# Editing a helical minibinder for a biotin carboxyl carrier protein

Our target is the biotin carboxyl carrier protein subunit of acetyl-CoA carboxylase, from the TACK group.

Target sequence: MRKFRVKIGDKVFEVEVEEVGIEKPSIPIEVPAPPPPPGEVTPPRPTAEVKAPIAKVPGLVQAPIPGTIISIKCREGDLVKAGDPLLVLESMKMENVIYSPKAGRIKKIYVSENVSVNFGDPLVEIE

Starting binder: SRVRMIEDEIANKKEMQQQLIQMYKNNKRKLERALRRAKRAGDKKEERRVEKLMREMKADFMRHDREYDRMLRELQRMLERAIRAAQ

Here is the predicted structure of the unmutated complex.
Amino acid sequence: MRKFRVKIGDKVFEVEVEEVGIEKPSIPIEVPAPPPPPGEVTPPRPTAEVKAPIAKVPGLVQAPIPGTIISIKCREGDLVKAGDPLLVLESMKMENVIYSPKAGRIKKIYVSENVSVNFGDPLVEIE
Amino acid sequence: SRVRMIEDEIANKKEMQQQLIQMYKNNKRKLERALRRAKRAGDKKEERRVEKLMREMKADFMRHDREYDRMLRELQRMLERAIRAAQ
């Protein structure tokens, strides 16, 4: 009897979630439409699935949690010391600074501001 | 070797999980201080806001911590298979 008023700009989700809890379940499930990614799943957002082991590059700084890059505090070629801030990641509703684990030179930065990252995504490589 | 690569990945994921735990602890302390300030000021609106944020942050942390546990279990199974394959 209640249906979804999916309208309002294109951001249906916002409305749906709020109004319904349609169904109170913590999760609005009935939207039966979406789920089956009809093709294979392209992972636009990284999944927490474990991939084949990847050889760890020494000095690679990886994302410890999914989130969004808010700002980058270093540039390729910079010299850094252990503990120097490299970037700020928004996760768990708060901004979290990612620090250099060692002294060295920034070899490569794999991310840009406003990019979403997931577990283990490379962020910065320090040589 | 394949076994060593998997062992290294396990160690890396454990280190990353510890980073997650430390980030959560640091953020929790910040929010606890903010909550105490709001209570001393009698600011009920801010008090409710901080309490909600603490709950949401904890839920996010627990979800991601469980994902690390799942990834580590799968890596351990891969290690066991790789060890058997090397025998």

Every structure and binding outcome here is a computer prediction, not a laboratory measurement.

## 1. Positions 57, 61 and 68

We begin with Met57Val, Phe61Leu and Tyr68Lys in the binder's second helix. Met57 rests against the target's Met92, which Phe61 grazes. Tyr68 meets the target's Phe119 and hydrogen-bonds to its Pro64 backbone.

With these edits, predicted binding weakens. No reliable placement emerges, so contacts cannot tell us why, and we keep the starting design as the current lead.

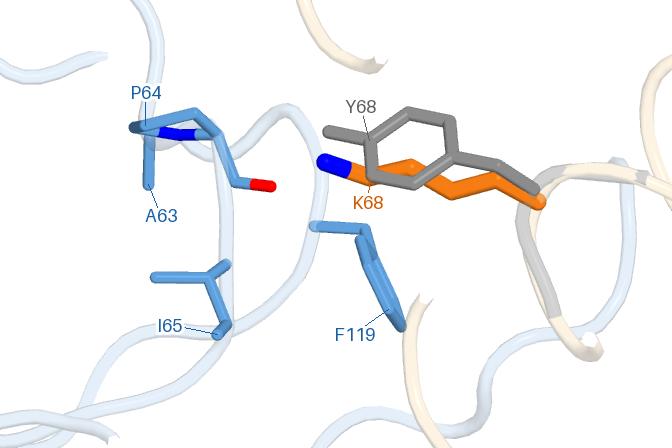
Tyr68Lys near target Pro64 and Phe119, with the old side chain gray, the new one orange and target residues blue. These views use one predicted model apiece and draw its polar contacts as dashes; the text counts only contacts that most of the models share.

## 2. Positions 56, 61 and 68

Next come Glu56Pro, Phe61Arg and Tyr68Glu. Glu56 lies against the target's Lys93, and the two rings sit as before.

This candidate is likely a setback, and its docking is uncertain. Proline may disrupt the helix, and charges may suit the nonpolar surface poorly.

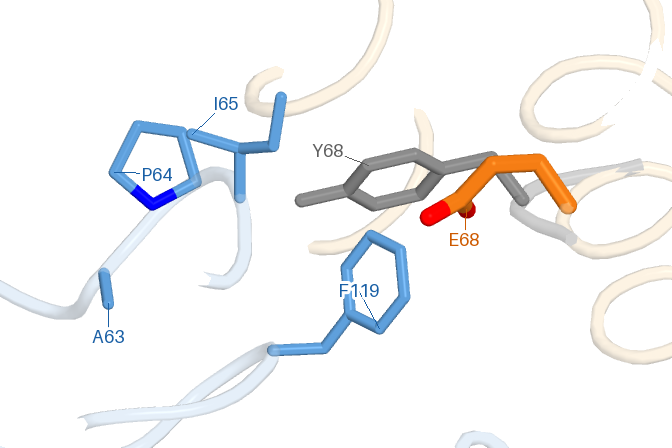
Tyr68Glu near target Pro64 and Phe119.

## 3. Positions 16, 24 and 68

Now consider Met16Tyr, Tyr24Phe and Tyr68Phe. In the first helix, Met16 touches the target's Gln62 and Tyr24 brushes its Met92.

The predicted outcome is a strongly destabilized complex, with no dependable pose. Phenylalanine cannot make Tyr68's hydrogen bond, though either companion edit could also be responsible.

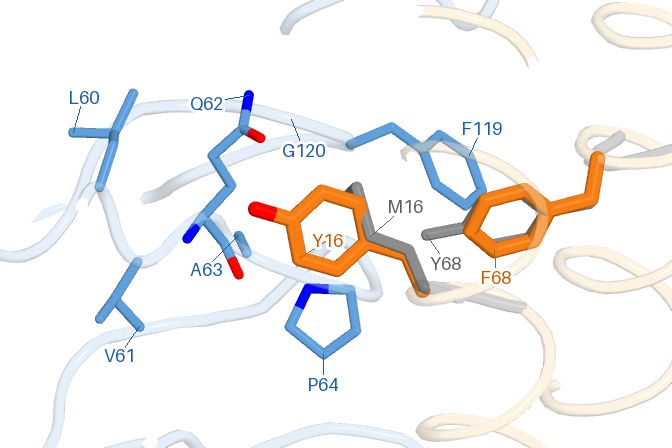
Met16Tyr and Tyr68Phe near target Gln62, Pro64 and Phe119.

## 4. Positions 5, 27, 64 and 71

Here we have Met5Phe, Asn27Gly, His64Phe and Met71Ile. Met5 has no steady partner. On the target, Asn27 touches Met94 and hydrogen-bonds to Asn96, His64 meets Ile65, Pro66 and Phe119, and Met71 meets Val50 and Phe119.

Predicted engagement improves, and this becomes the current lead. The binder shifts, and Phe64 adds the target's Met92 to histidine's partners. Gly27 and Ile71 give up contacts and Phe5 holds none, so I suspect the greasier ring at 64 helps, although it is not tested alone.

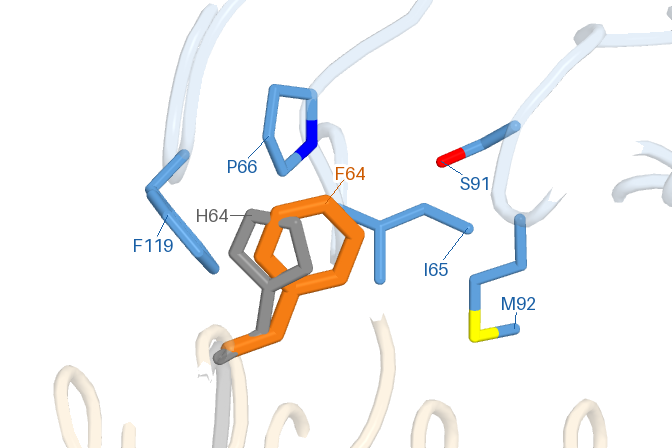
His64Phe among target Ile65, Pro66, Met92 and Phe119.

## 5. Positions 12 and 64

Take Asn12Trp with Phe64Ile. Asn12 hydrogen-bonds to the target's Gln62, while Phe64 covers the nonpolar patch we just saw.

Owing to this pair, the modelled complex weakens sharply, and its geometry becomes unclear. Tryptophan may be too bulky, or isoleucine too short to span the patch.

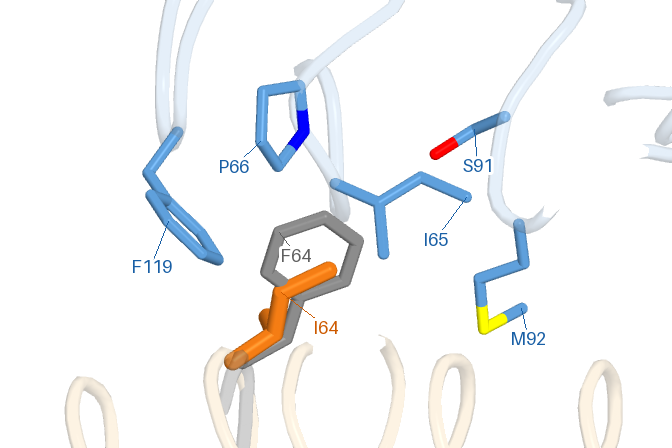
Phe64Ile among target Ile65, Pro66, Met92 and Phe119.

## 6. Positions 5 and 71

Phe5Met and Ile71Met restore two starting residues. Neither outgoing side chain touches the target consistently.

If we introduce both, binding is expected to improve, so we carry them forward. The pose moves, Met71 regains the target's Phe119, and Met5 skims its Ile54 and Ala55. Flexible methionine probably reaches where branched isoleucine cannot.

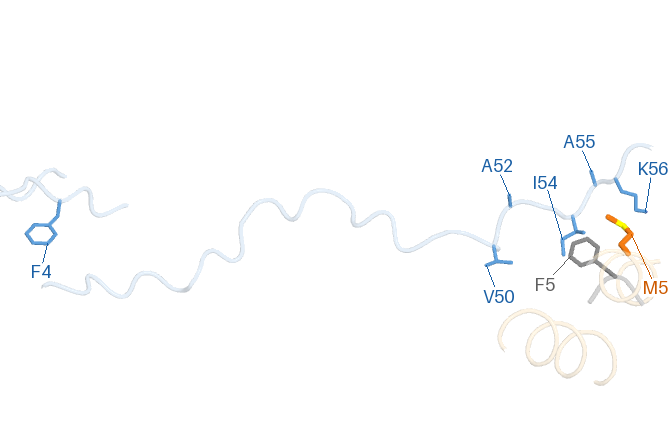
Phe5Met near target Ile54 and Ala55.

## 7. Positions 64 and 68

Now we try Phe64Tyr and Tyr68Leu. Both outgoing rings touch the target's Phe119; Phe64 also reaches its Ile65, and Tyr68 bonds to its Pro64 backbone.

This is likely a major setback. Tyr64 loses the target's Ile65, while Leu68 and the binder's Met23 both lose its Pro64. The missing hydrogen bond is a plausible cause, as is a new hydroxyl at a greasy patch.

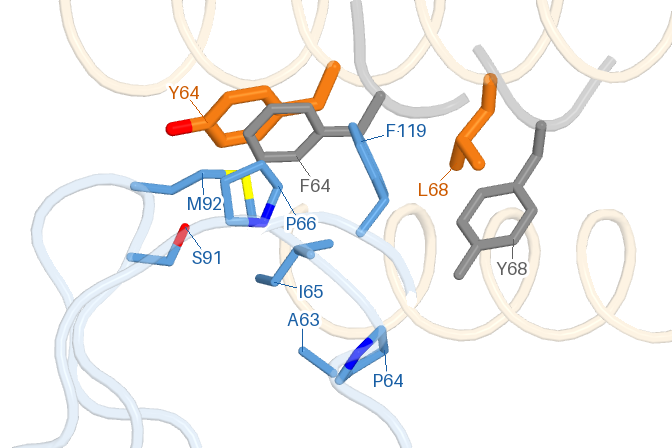
Phe64Tyr and Tyr68Leu near target Pro64, Ile65 and Phe119.

## 8. Positions 5 and 74

This candidate carries Met5Val and Glu74Leu. Met5 lightly touches the target's Ile54 and Ala55, and Glu74 leans on its Val50.

The computed outcome is an essentially unchanged complex, so the current lead stays. Val5 finds the target's Pro53, while Leu74 has no lasting partner. Perhaps these effects cancel, or neither position matters much.

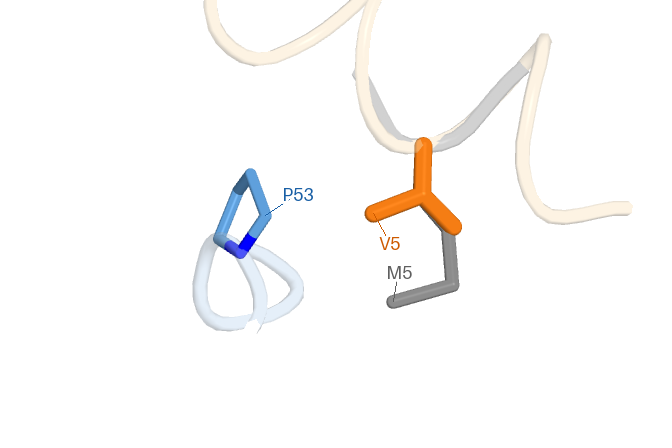
Met5Val beside target Pro53.

## 9. Positions 16, 60 and 74

Next are Met16His, Asp60Asn and Glu74His. On the target, Met16 touches Gln62, Glu74 touches Val50, and Asp60 lies against Met92 while forming a salt bridge with Lys93.

Predicted engagement falls far below the current lead's, without a trustworthy pose. Neutral asparagine cannot keep the salt bridge, which may contribute.

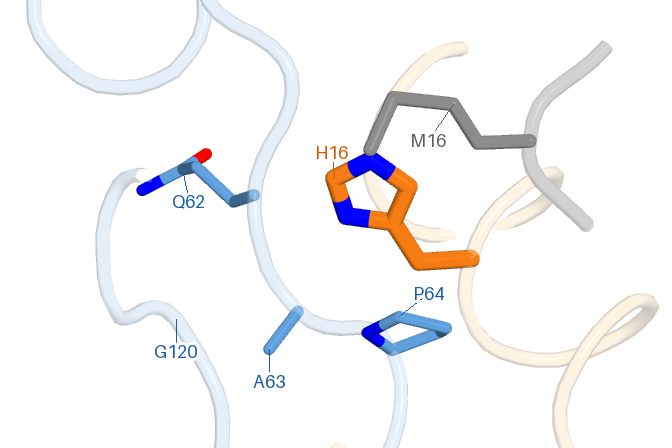
Met16His near target Gln62, Pro64 and Gly120.

## 10. Positions 19, 20 and 74

Consider Gln19Asn, Leu20Tyr and Glu74Asn. Gln19 meets the target's Pro64, Leu20 nestles against its Ile65 and Met92, and Glu74 touches its Val50.

With these edits, the modelled complex weakens greatly. Its arrangement is uncertain, but tyrosine may overfill the space that leucine occupies.

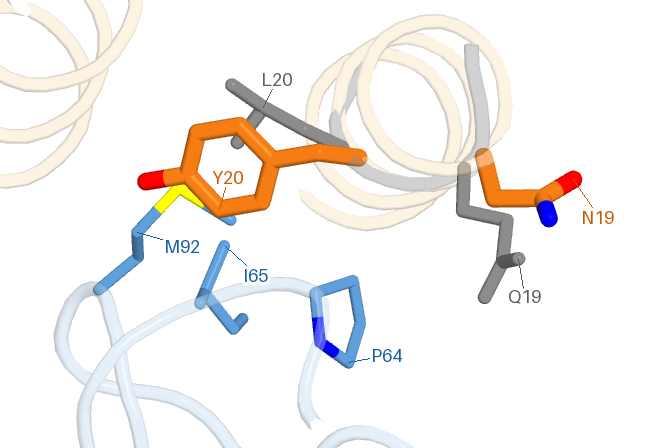
Leu20Tyr and Gln19Asn near target Pro64, Ile65 and Met92.

## 11. Positions 24 and 61

Tyr24Trp and Phe61Ile change two rings that only graze the target's Met92; Tyr24 also brushes its Met94.

If we make both, predicted binding drops steeply, and no convincing pose remains. Such light contacts hardly explain that; the rings may help hold the binder's helices together.

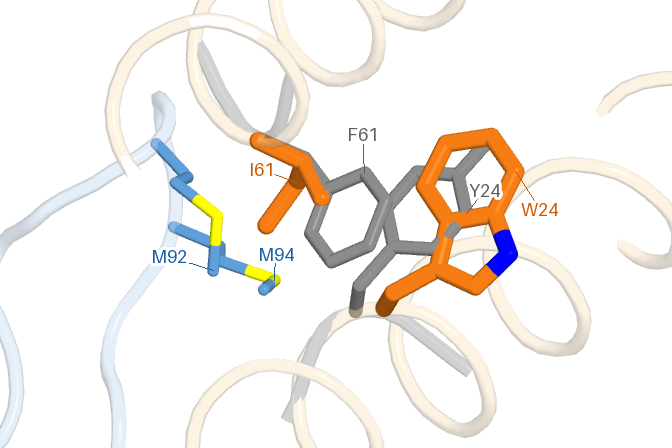
Phe61Ile and Tyr24Trp near target Met92 and Met94.

## 12. Positions 12, 60 and 78

Here are Asn12Tyr, Asp60Ser and Met78Phe. Asn12 bonds to the target's Gln62, Asp60 pairs with its Lys93, and Met78 skims its Val50.

This is likely a large step backward. Tyr12 reaches the target's Lys56 and Gln62 backbone, and Phe78 spreads from its Val50 to Pro53. But the salt bridge disappears, and the shifted binder loses contacts from Met16, Gln19 and Met23. Gains at the edge apparently cannot repay central losses.

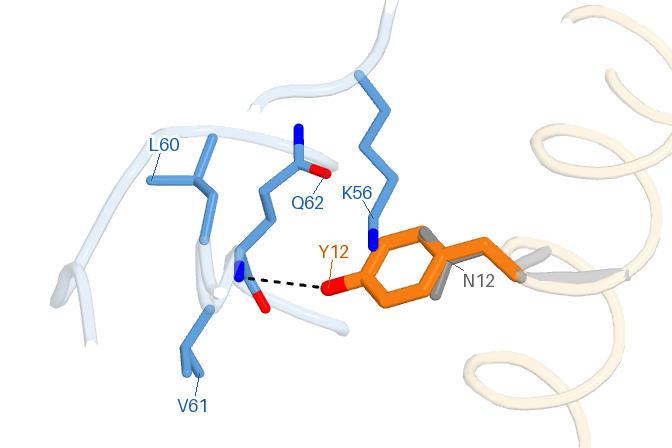
Asn12Tyr near target Lys56 and Gln62.

## 13. Positions 12, 20, 61 and 67

Now take Asn12Ala, Leu20Ile, Phe61Tyr and Glu67Asp. The outgoing residues meet the target's Gln62, Ile65 and Met92, Met92 (lightly), and Phe119, respectively.

The predicted outcome is severe destabilization. The binder shifts, Ala12 loses the hydrogen bond, and Ile20 trades the target's Met92 for Pro64. Tyr61 sits against that Met92 and Asp67 retains the target's Phe119, so I suspect the first-helix edits.

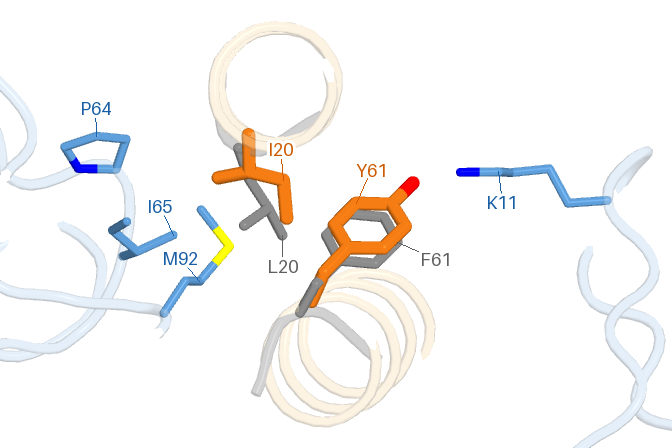
Leu20Ile and Phe61Tyr near target Pro64, Ile65 and Met92.

## 14. Positions 23, 27 and 53

This candidate combines Met23His, Gly27Asn and Leu53Lys. Met23 touches the target's Pro64, Ile65 and Asn96; Gly27 grazes its Met94, and Leu53 its Lys93.

Computed engagement rises, and this becomes the current lead. His23 and Asn27 both hydrogen-bond to the target's Asn96, whose amide suits polar partners. Asn27 also rests on the target's Met94, and Lys53 lies along its Lys93. The new bonds probably help, though no edit is isolated.

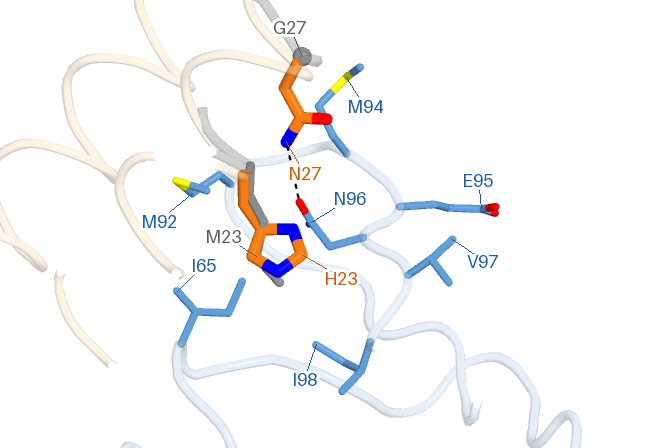
Met23His and Gly27Asn near target Ile65, Met94 and Asn96.

## 15. Positions 24 and 53

Next we try Tyr24Leu and Lys53Phe. Tyr24 now presses against the target's Met92, and Lys53 against its Lys93.

Owing to these edits, the modelled complex weakens dramatically. The pose changes, Phe53 meets the target's Val6, and the binder's Met57, Asp60 and Phe61 all leave the target's Met92, which Leu24 only brushes. Uncovering that methionine is the likely cost.

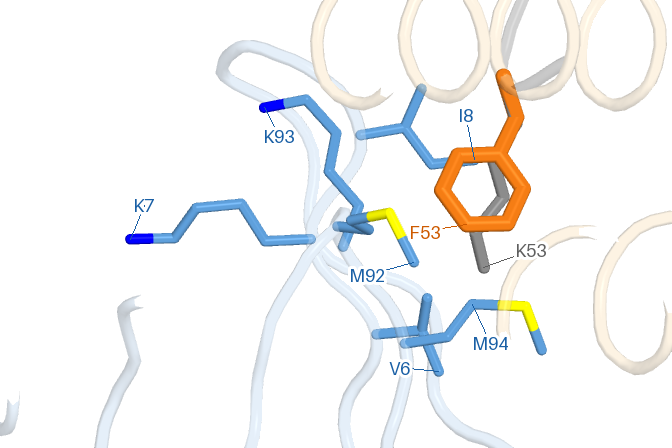
Lys53Phe near target Val6, Met92 and Lys93.

## 16. Positions 53 and 60

Lys53Asn and Asp60His replace two residues that touch the target's Lys93, Asp60 through its salt bridge.

If both go in, binding is expected to weaken substantially. The placement is unreliable, but as with asparagine and serine, position 60 loses its negative charge, a plausible shared cause.

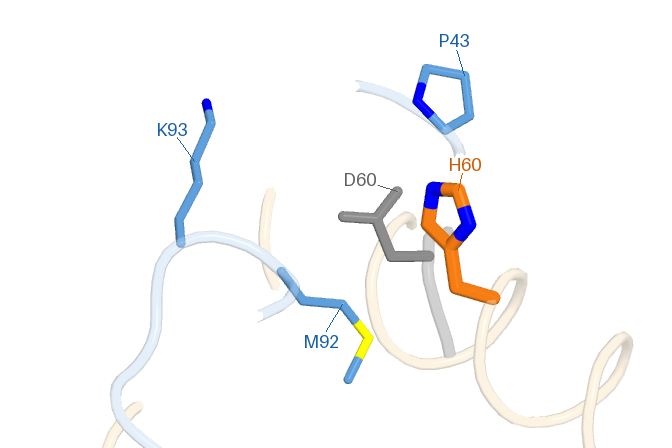
Asp60His near target Met92 and Lys93.

## What this target wants

Candidate 14 is our best design, predicted to bind far better than the start, with a confidently modelled interface. Its net edits are Met23His, Leu53Lys and His64Phe.

Final binder: SRVRMIEDEIANKKEMQQQLIQHYKNNKRKLERALRRAKRAGDKKEERRVEKKMREMKADFMRFDREYDRMLRELQRMLERAIRAAQ

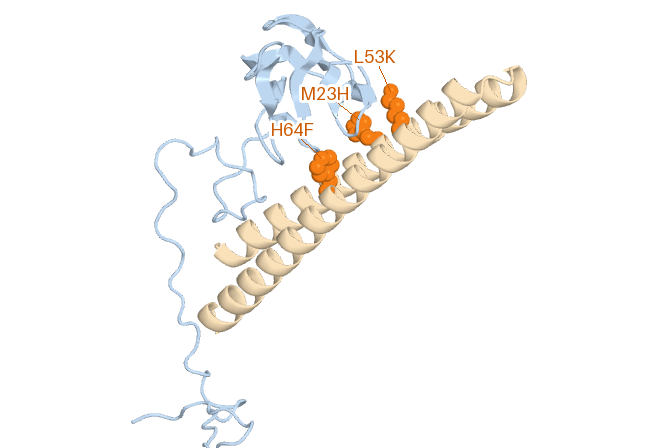
The final complex, with the target pale blue, the binder pale orange and side chains changed from the start as orange spheres.

Because the edits come in groups, each preference is an inference. The predictions favor covering the target's Met92 and neighboring Ile65, Pro66 and Phe119 with nonpolar and aromatic side chains: the binder's Leu20, Tyr24, Met57, Phe61, Phe64 and Met71.

Around that patch, they favor matched polar partners: binder Tyr68 for the target's Pro64 backbone, Asn12 for its Gln62, His23 and Asn27 for its Asn96, and Asp60, with long-chained Lys53 nearby, for its Lys93. Binder positions 5 and 74 look more forgiving.

The predictions argue against replacing the binder's rings at 24, 61, 64 and 68, removing its charge at 60, or adding bulk at the edges at the expense of the center.